The binder covered a face of a response regulator receiver from Chloroflexaceae in which helices flank a strand and its adjoining loops. This surface mixes aliphatic and aromatic side chains with polar and charged ones.

Target sequence: MADSDILLIEDSPSQALNFRLMLERAGYQVQVAPDGLTGWRTARTQLPRMILLDIDLPALDGFQVLSRLKRDQQTRNIPVVMLTHRDRIDSVQRALDLGANDYLFKDDVPYELLNVVSQILALSGQE

Starting binder, a 93-residue minibinder: SPREAAREILEELKELLEKLAEKLEELKEEFEEEPSEEVEEEIEELLDVALEVLRPYVFIARKYGLMEEVRAEVKRVFRVLSSPERAVRRRRR

Predicted structure:
């Protein structure tokens, strides 16, 4: 089943497209969820190898999504990397406390996204 | 070996991060007791420096598969950086 390597949970269509294109050009299969509820449901049904989660989601906020992912027996072992803006430092601290595996500021995506993704997927050890 | 060299670099960056975090805590305490524009500017500059040191710290840890070893330090640093009082009073610009 698990056709996607990466589930990207991001409500901005332009940001989602940008991140998706970067990842797909590097050879990863990416599925995009436009909101937290869809993202949480998709994670449970598709069981991606990792999740990129925008913490700044409007409805079911990213902290709630993260908490649900880490409490659920089916998804708690899926590594989650939090995406946020540099001016949301409190969001990084909260995300790490809730069990996020790594973080990435959106300004750093052009330089670090592929490194973060490759490291996370290598550590999952099922390659 | 590259991995040993990475660990040595991470230890040096950790020591620097700890010194930056300690100074930042001192400045935040000073600001809470007597707010001033000068101390606020020092806090902002030191916060920027800490983030710039944190960047290579995390980058090297990711590259060599050492993120779990540095996770506690990263969490400690972000806890210092994300003061509740500062988050409430942060200026926009």
């Amino acid at each position: 089943m698990a056709d996607s390597d990466i589930l990207l949970i991001e409500d901005s269509p332009s940001q989602a497209l940008n991140f998706r294109l970067m990842l797909e050009r590097a050879g990863y299969q990416v599925q995009v969820a436009p909101d937290g509820l869809t993202g949480w449901r998709t994670a449970r049904t598709q069981l991606p190898r990792m999740i990129l989660l925008d913490i700044d989601l409007p409805a079911l906020d990213g902290f709630q999504v993260l908490s649900r992912l880490k409490r659920d027996q089916q998804t708690r072992n899926i590594p989650v990397v939090m995406l946020t803006h540099r001016d949301r430092i409190d969001s990084v601290q909260r995300a790490l406390d809730l069990g996020a595996n790594d973080y990435l500021f959106k300004d750093d995506v052009p330089y670090e996204l592929l490194n973060v993704v490759s490291q996370i997927l290598a550590l999952s050890g099922q390659e | 070996s590259p991995r040993e060299a990475a660990r040595e670099i991470l230890e040096e960056l950790k020591e620097l991060l700890e010194k930056l975090a300690e100074k930042l805590e001192e400045l935040k305490e000073e600001f809470e007791e007597e707010p001033s524009e000068e101390v606020e500017e020092e806090i902002e500059e030191l916060l920027d420096v800490a983030l710039e040191v944190l960047r290579p710290y995390v980058f090297i840890a990711r590259k060599y598969g050492l993120m779990e070893e540095v996770r506690a330090e990263v969490k400690r640093v972000f806890r210092v950086l994300s003061s509740p009082e500062r988050a409430v009073r942060r200026r926009r610009r």

All structures and outcomes below were computed, and no affinity was measured. Each step placed substitutions in the baseline, meaning the best binder so far, and was compared with it.

## Step 1: R55N, V58W, R79Y

With R55N and V58W in the binder's second helix and R79Y in its third, predicted binding ended up worse. Two positive charges were removed and two aromatic rings added. Neither the starting binder nor this variant could be placed reliably on the target, so no contact explained the decline.

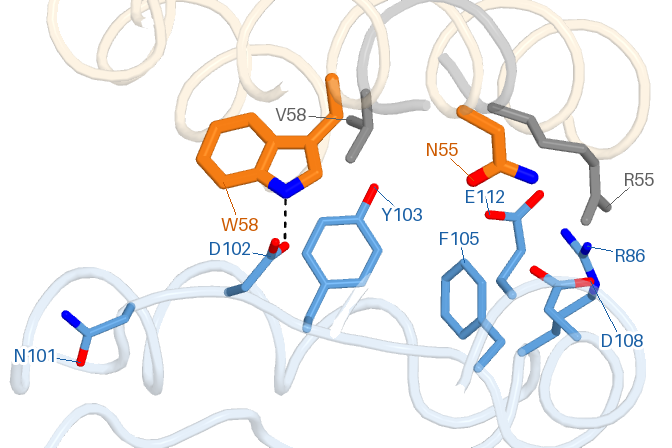
R55N and V58W with target R86, D102, Y103, F105, D108 and E112, showing old side chains in gray, new ones in orange and target residues in blue. Here and below, any dashes link polar atoms that lie close in one sampled model; the text follows the consensus of the predictions, so the two can differ.

## Step 2: R55K, F78I, R79H

In the model, binding of the R55K, F78I, R79H variant was impaired. Its position on the target remained uncertain, and the three effects could not be separated.

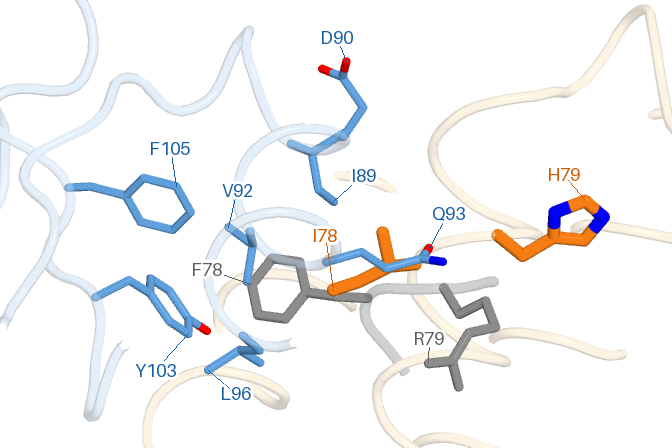
F78I and R79H with target I89, V92, Q93, L96 and Y103.

## Step 3: R55K

The binder with R55K alone was expected to bind less avidly than the baseline. Lysine kept the charge but offered fewer hydrogen-bond donors; without a dependable pose, the relevance of this was unknown.

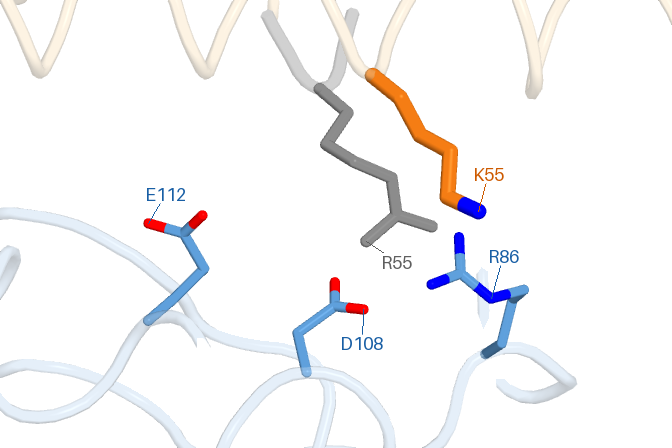
R55K with target R86, D108 and E112.

## Step 4: R71N

Predicted affinity for the R71N variant went down. A short, neutral amide replaced a long cation in the third helix, again with no trustworthy contacts to interpret.

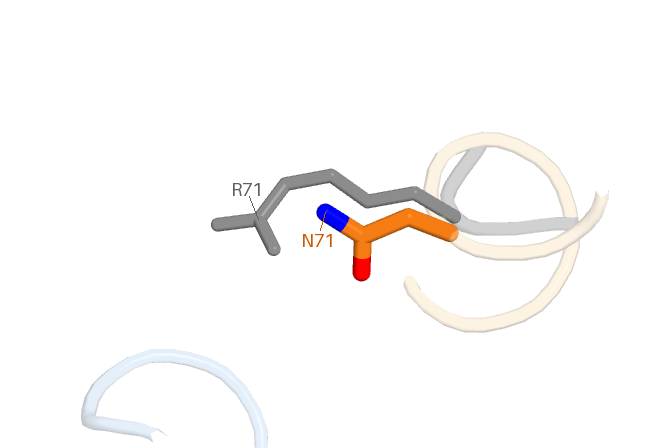
R71N, with the old binder laid onto the new pose and no target residue near enough to draw.

## Step 5: F59M

With F59M, affinity was predicted to stay about the same. Exchanging a ring for a flexible hydrophobic chain in the second helix left the binding mode unresolved, and the starting binder remained the baseline.

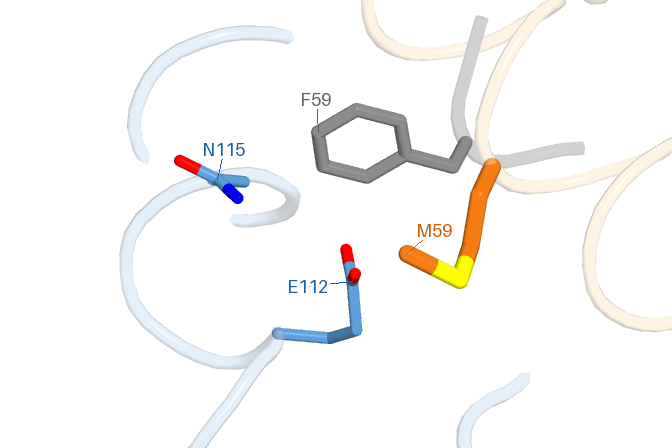
F59M with target E112 and N115.

## Step 6: R55V, M67E, K75P

Given R55V, M67E and K75P, the model expected diminished binding. Proline could have disrupted the third helix, and the binder became more negative, but no reliable pose emerged to support either explanation.

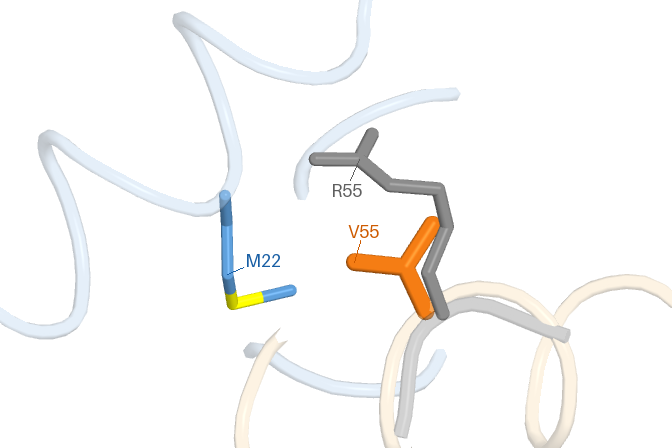
R55V with target M22, the old binder laid onto the new pose.

## Step 7: V58R

With V58R, the binder ended up with far better predicted binding, and a confident pose appeared for the first time. From the second helix, R58 formed a salt bridge with target D102, packed against target Y103, and hydrogen-bonded to both its side chain and its backbone. Arginine's reach and multiple donors, which valine lacks, probably anchored the binder to this strand. This variant became the baseline.

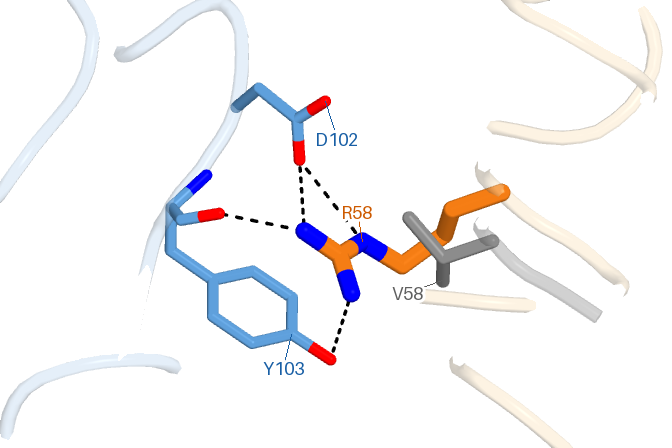
V58R with target D102 and Y103.

## Step 8: L51R, R58K, K63L

Modelled binding of the L51R, R58K, K63L variant was severely impaired, and the pose became uncertain again. In the baseline, L51 had packed against target R86, I89 and F105, while K63 only grazed target Q119. A charge in the largely hydrophobic site of L51, or loss of the R58 hydrogen-bond network, could each have been responsible.

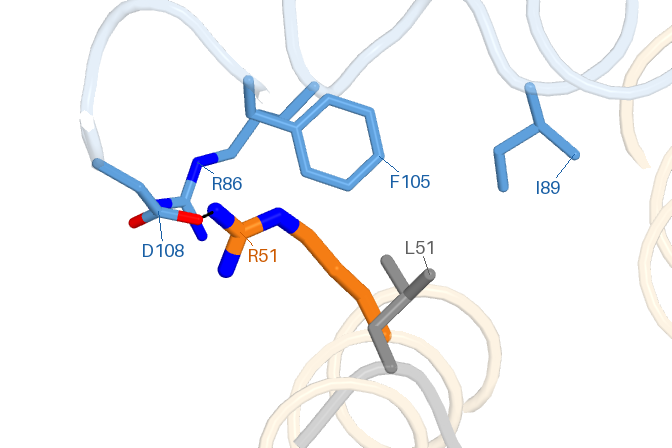
L51R with target R86, I89, F105 and D108.

## Step 9: F78I

The binder with F78I was predicted to bind more avidly than the baseline. F78, in the third helix, had rested on target I89, V92, Q93 and Y103. I78 kept the last three and exchanged I89 for L96, while binder R86 gained packing against target D90. The smaller, branched side chain may have fitted this patch better. F78I, earlier part of the unsuccessful step 2 combination, was carried forward.

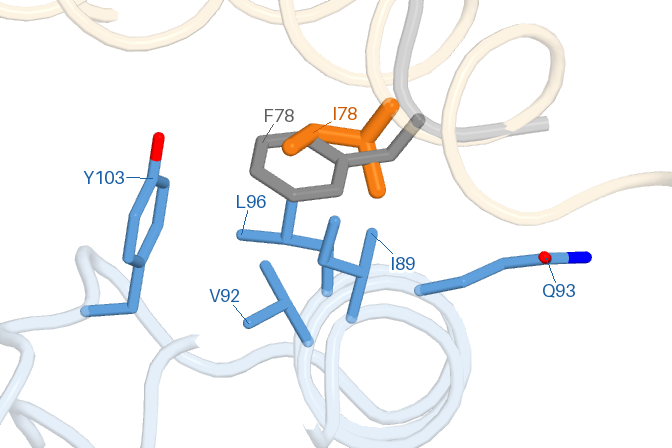
F78I with target I89, V92, Q93, L96 and Y103.

## Step 10: L51W

Predicted affinity for the L51W variant fell sharply. W51 retained the leucine's packing against target I89 and F105 and added Y103, so the contacts alone did not explain the loss. The indole may have been too bulky for the site.

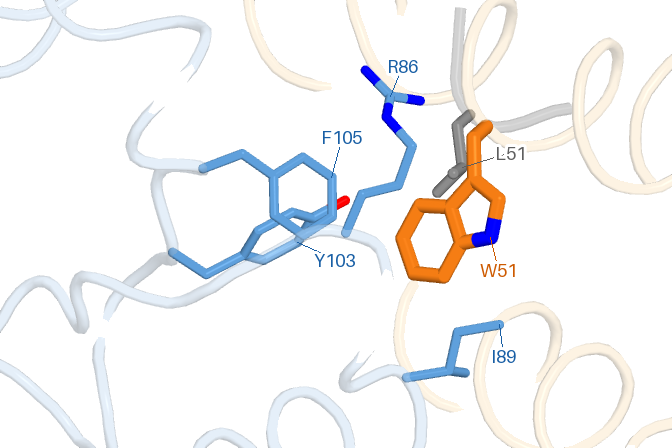
L51W with target R86, I89, Y103 and F105.

## Step 11: R55K, R79H, R91A

With R55K, R79H and R91A, affinity was expected to hold roughly steady. R55 had formed salt bridges with target D108 and E112; K55 kept only the first and remained near the like-charged target R86. H79 lost the salt bridge to target D97 but hydrogen-bonded to target Q93, perhaps in compensation. Binder position 91, in a loop, had no persistent contact in either form. The baseline was retained.

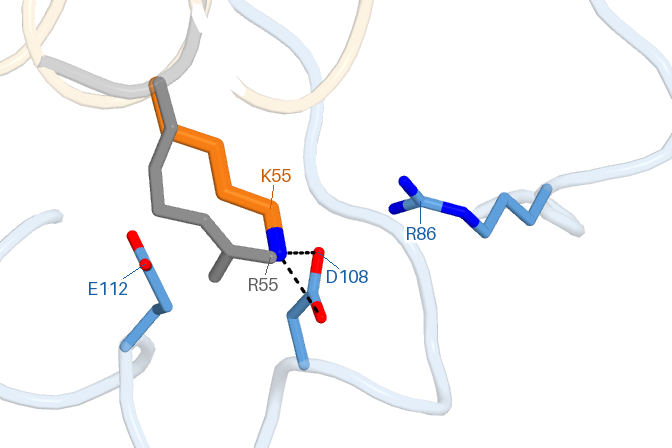
R55K with target R86, D108 and E112.

## Step 12: L51W, F59Y, R79H

Given L51W, F59Y and R79H, the model expected greatly diminished binding. W51 spread across target I89, V92, Y103 and F105. Y59 lost the phenylalanine's packing against target N115 and only brushed Q119, while H79 behaved as in step 11. Since L51W alone had caused a large predicted loss, it was the likeliest cause.

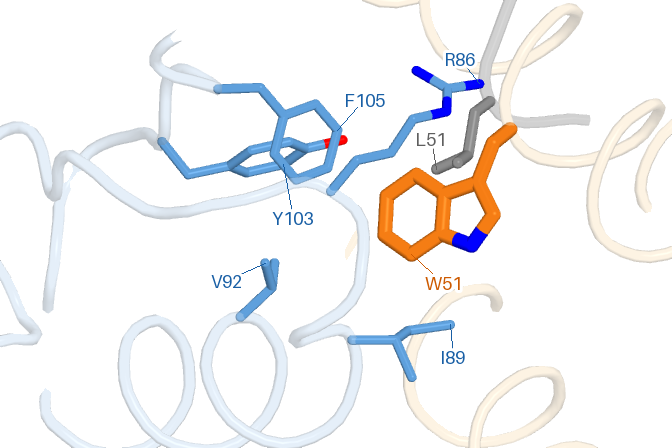
L51W with target R86, I89, V92, Y103 and F105.

## Step 13: K63Q, L81M, S82A

With K63Q, L81M and S82A, predicted binding ended up better. Q63, in the second helix, turned a marginal contact with target Q119 into a hydrogen bond. In the third helix, M81 packed against target I89, which leucine had scarcely reached. A82 gave up serine's hydrogen bond to target Q93 but packed against I89, D90 and Q93. Binder R89 also gained a salt bridge to target D90, although binder E85 now lay near that same acid. All three substitutions were kept, their individual contributions unresolved.

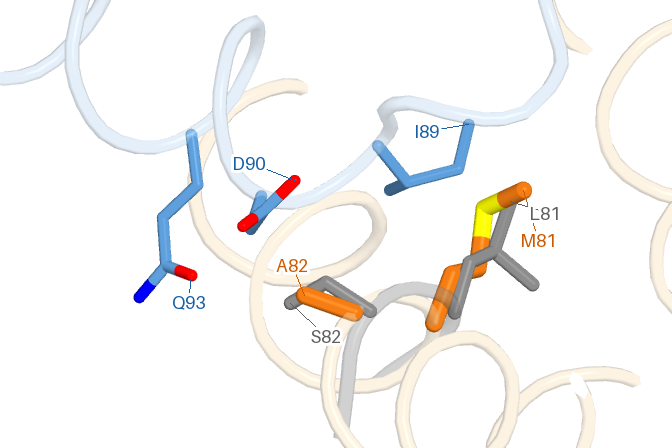
S82A and L81M with target I89, D90 and Q93.

## Step 14: R79L

Computed binding of the R79L variant was impaired. Leucine still packed against target Q93 but lost the salt bridge to D97, and the bridge from binder R89 to target D90 also disappeared. Together with the tolerance of histidine in step 11, this suggested that position 79 benefited from a polar interaction, though not necessarily a salt bridge.

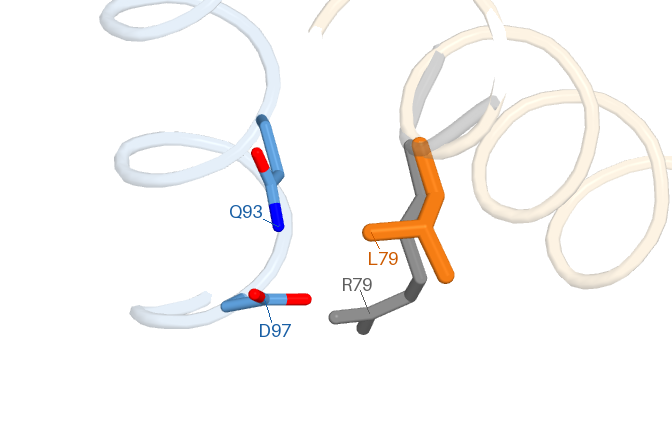
R79L with target Q93 and D97.

## Step 15: L47F, R71M, V74I

The binder with L47F, R71M and V74I was expected to bind more avidly than the baseline. F47, in the second helix, reached target I89, whereas leucine had made no lasting contact. M71 replaced arginine's hydrogen bonds to the backbone of target L96 and A100 with packing against L96. I74, like valine, only skimmed L96, and I78 lost its contact there. Added hydrophobic coverage may have outweighed the lost hydrogen bonds, though no substitution was tested alone. The set became the baseline.

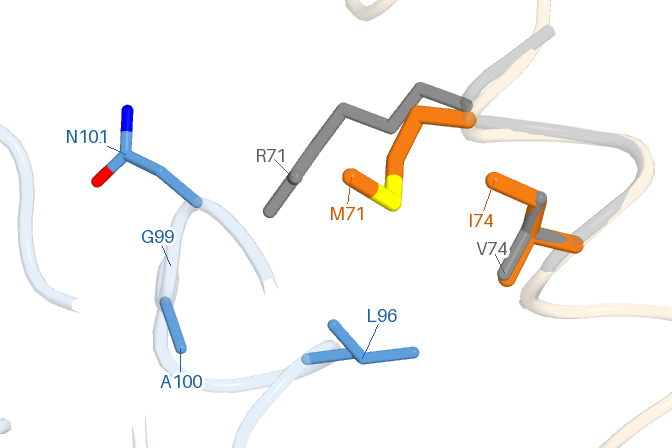
R71M and V74I with target L96, G99, A100 and N101.

## Step 16: R55Q, K75H, A82D

Predicted affinity for the R55Q, K75H, A82D variant dropped steeply. Q55 lost both salt bridges to target D108 and E112, and D82 placed a negative charge beside target D90. H75 packed against target L96 as lysine had, but M71 no longer did. Lost attraction and new repulsion were both plausible causes.

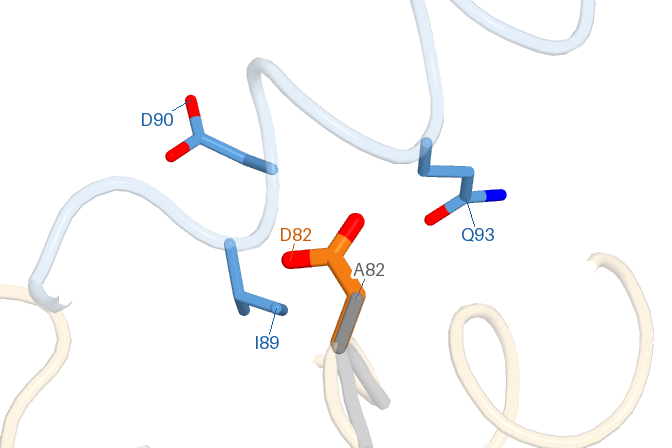
A82D with target I89, D90 and Q93.

## Step 17: L54E, R58Y, K75Y

With L54E, R58Y and K75Y, affinity was predicted to decrease greatly, and the binder adopted a different pose. Y58 retained none of the contacts with target D102 and Y103, and E54 lacked even leucine's slight contact with Y103. Y75 lay against target Y111 instead of L96. Removal of the arginine anchor was a likely factor, although it was not isolated.

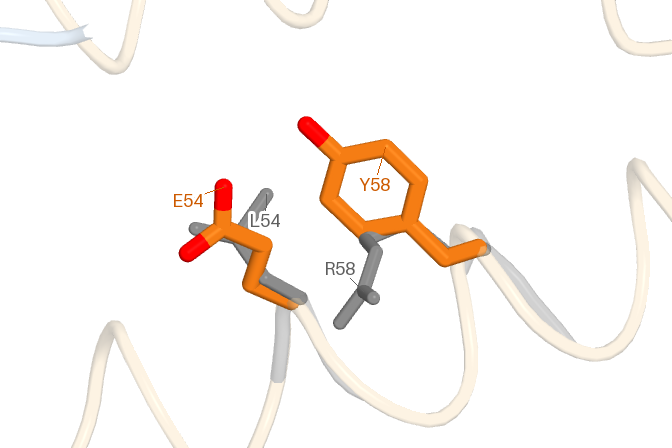
R58Y and L54E, with the old binder laid onto the new pose and no target residue near enough to draw.

## Step 18: L10I

Given L10I, the model expected essentially unaltered binding. Neither residue at this first-helix position made steady contact with the target. R58 lost its hydrogen bond to the side chain of target Y103 without evident cost. L10I was not adopted.

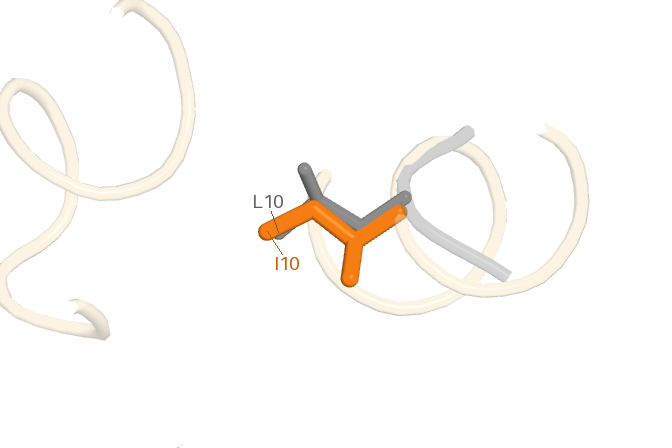
L10I, with no target residue near enough to draw.

## Final design and preferences of the target

The best design came from step 15 and carried L47F, V58R, K63Q, R71M, V74I, F78I, L81M and S82A. Its modelled interface was confident, and its predicted binding was far better than that of the start.

Final sequence: SPREAAREILEELKELLEKLAEKLEELKEEFEEEPSEEVEEEIEELFDVALEVLRPYRFIARQYGLMEEVMAEIKRVIRVMASPERAVRRRRR

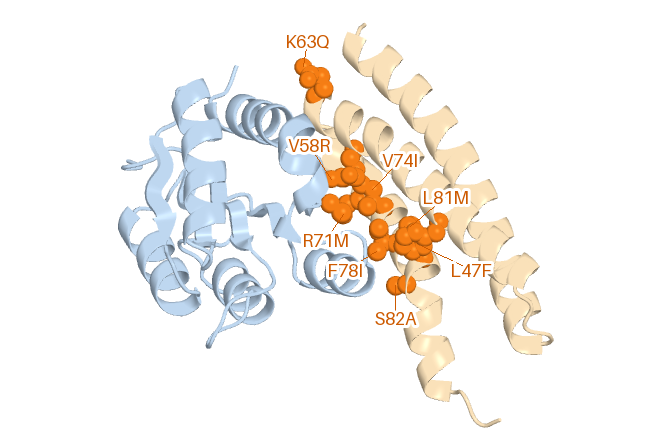
The final complex, with the target in pale blue, the binder in pale orange and side chains differing from the start as orange spheres.

The predictions favored, above all, arginine at binder position 58, engaging target D102 and Y103. Binder R62 also paired with D102, while F59, R62 and Q63 met the target helix bearing N115, V116 and Q119. A cation at binder position 55 suited target D108 and E112, and a polar side chain at 79 suited target Q93 and D97.

Hydrophobic side chains of suitable size were favored elsewhere: leucine at binder position 51 against target F105, and isoleucine at 78 against target I89, V92 and Y103. Binder F47, M81 and A82 around target I89, and M71 on target L96, were supported only in combinations.

The clearest substitutions to avoid were tryptophan at binder position 51 and leucine at 79. On evidence from combined changes, the predictions also disfavored replacing R58, removing the charge at 55, adding one at 51, or placing an acid at 82 beside target D90.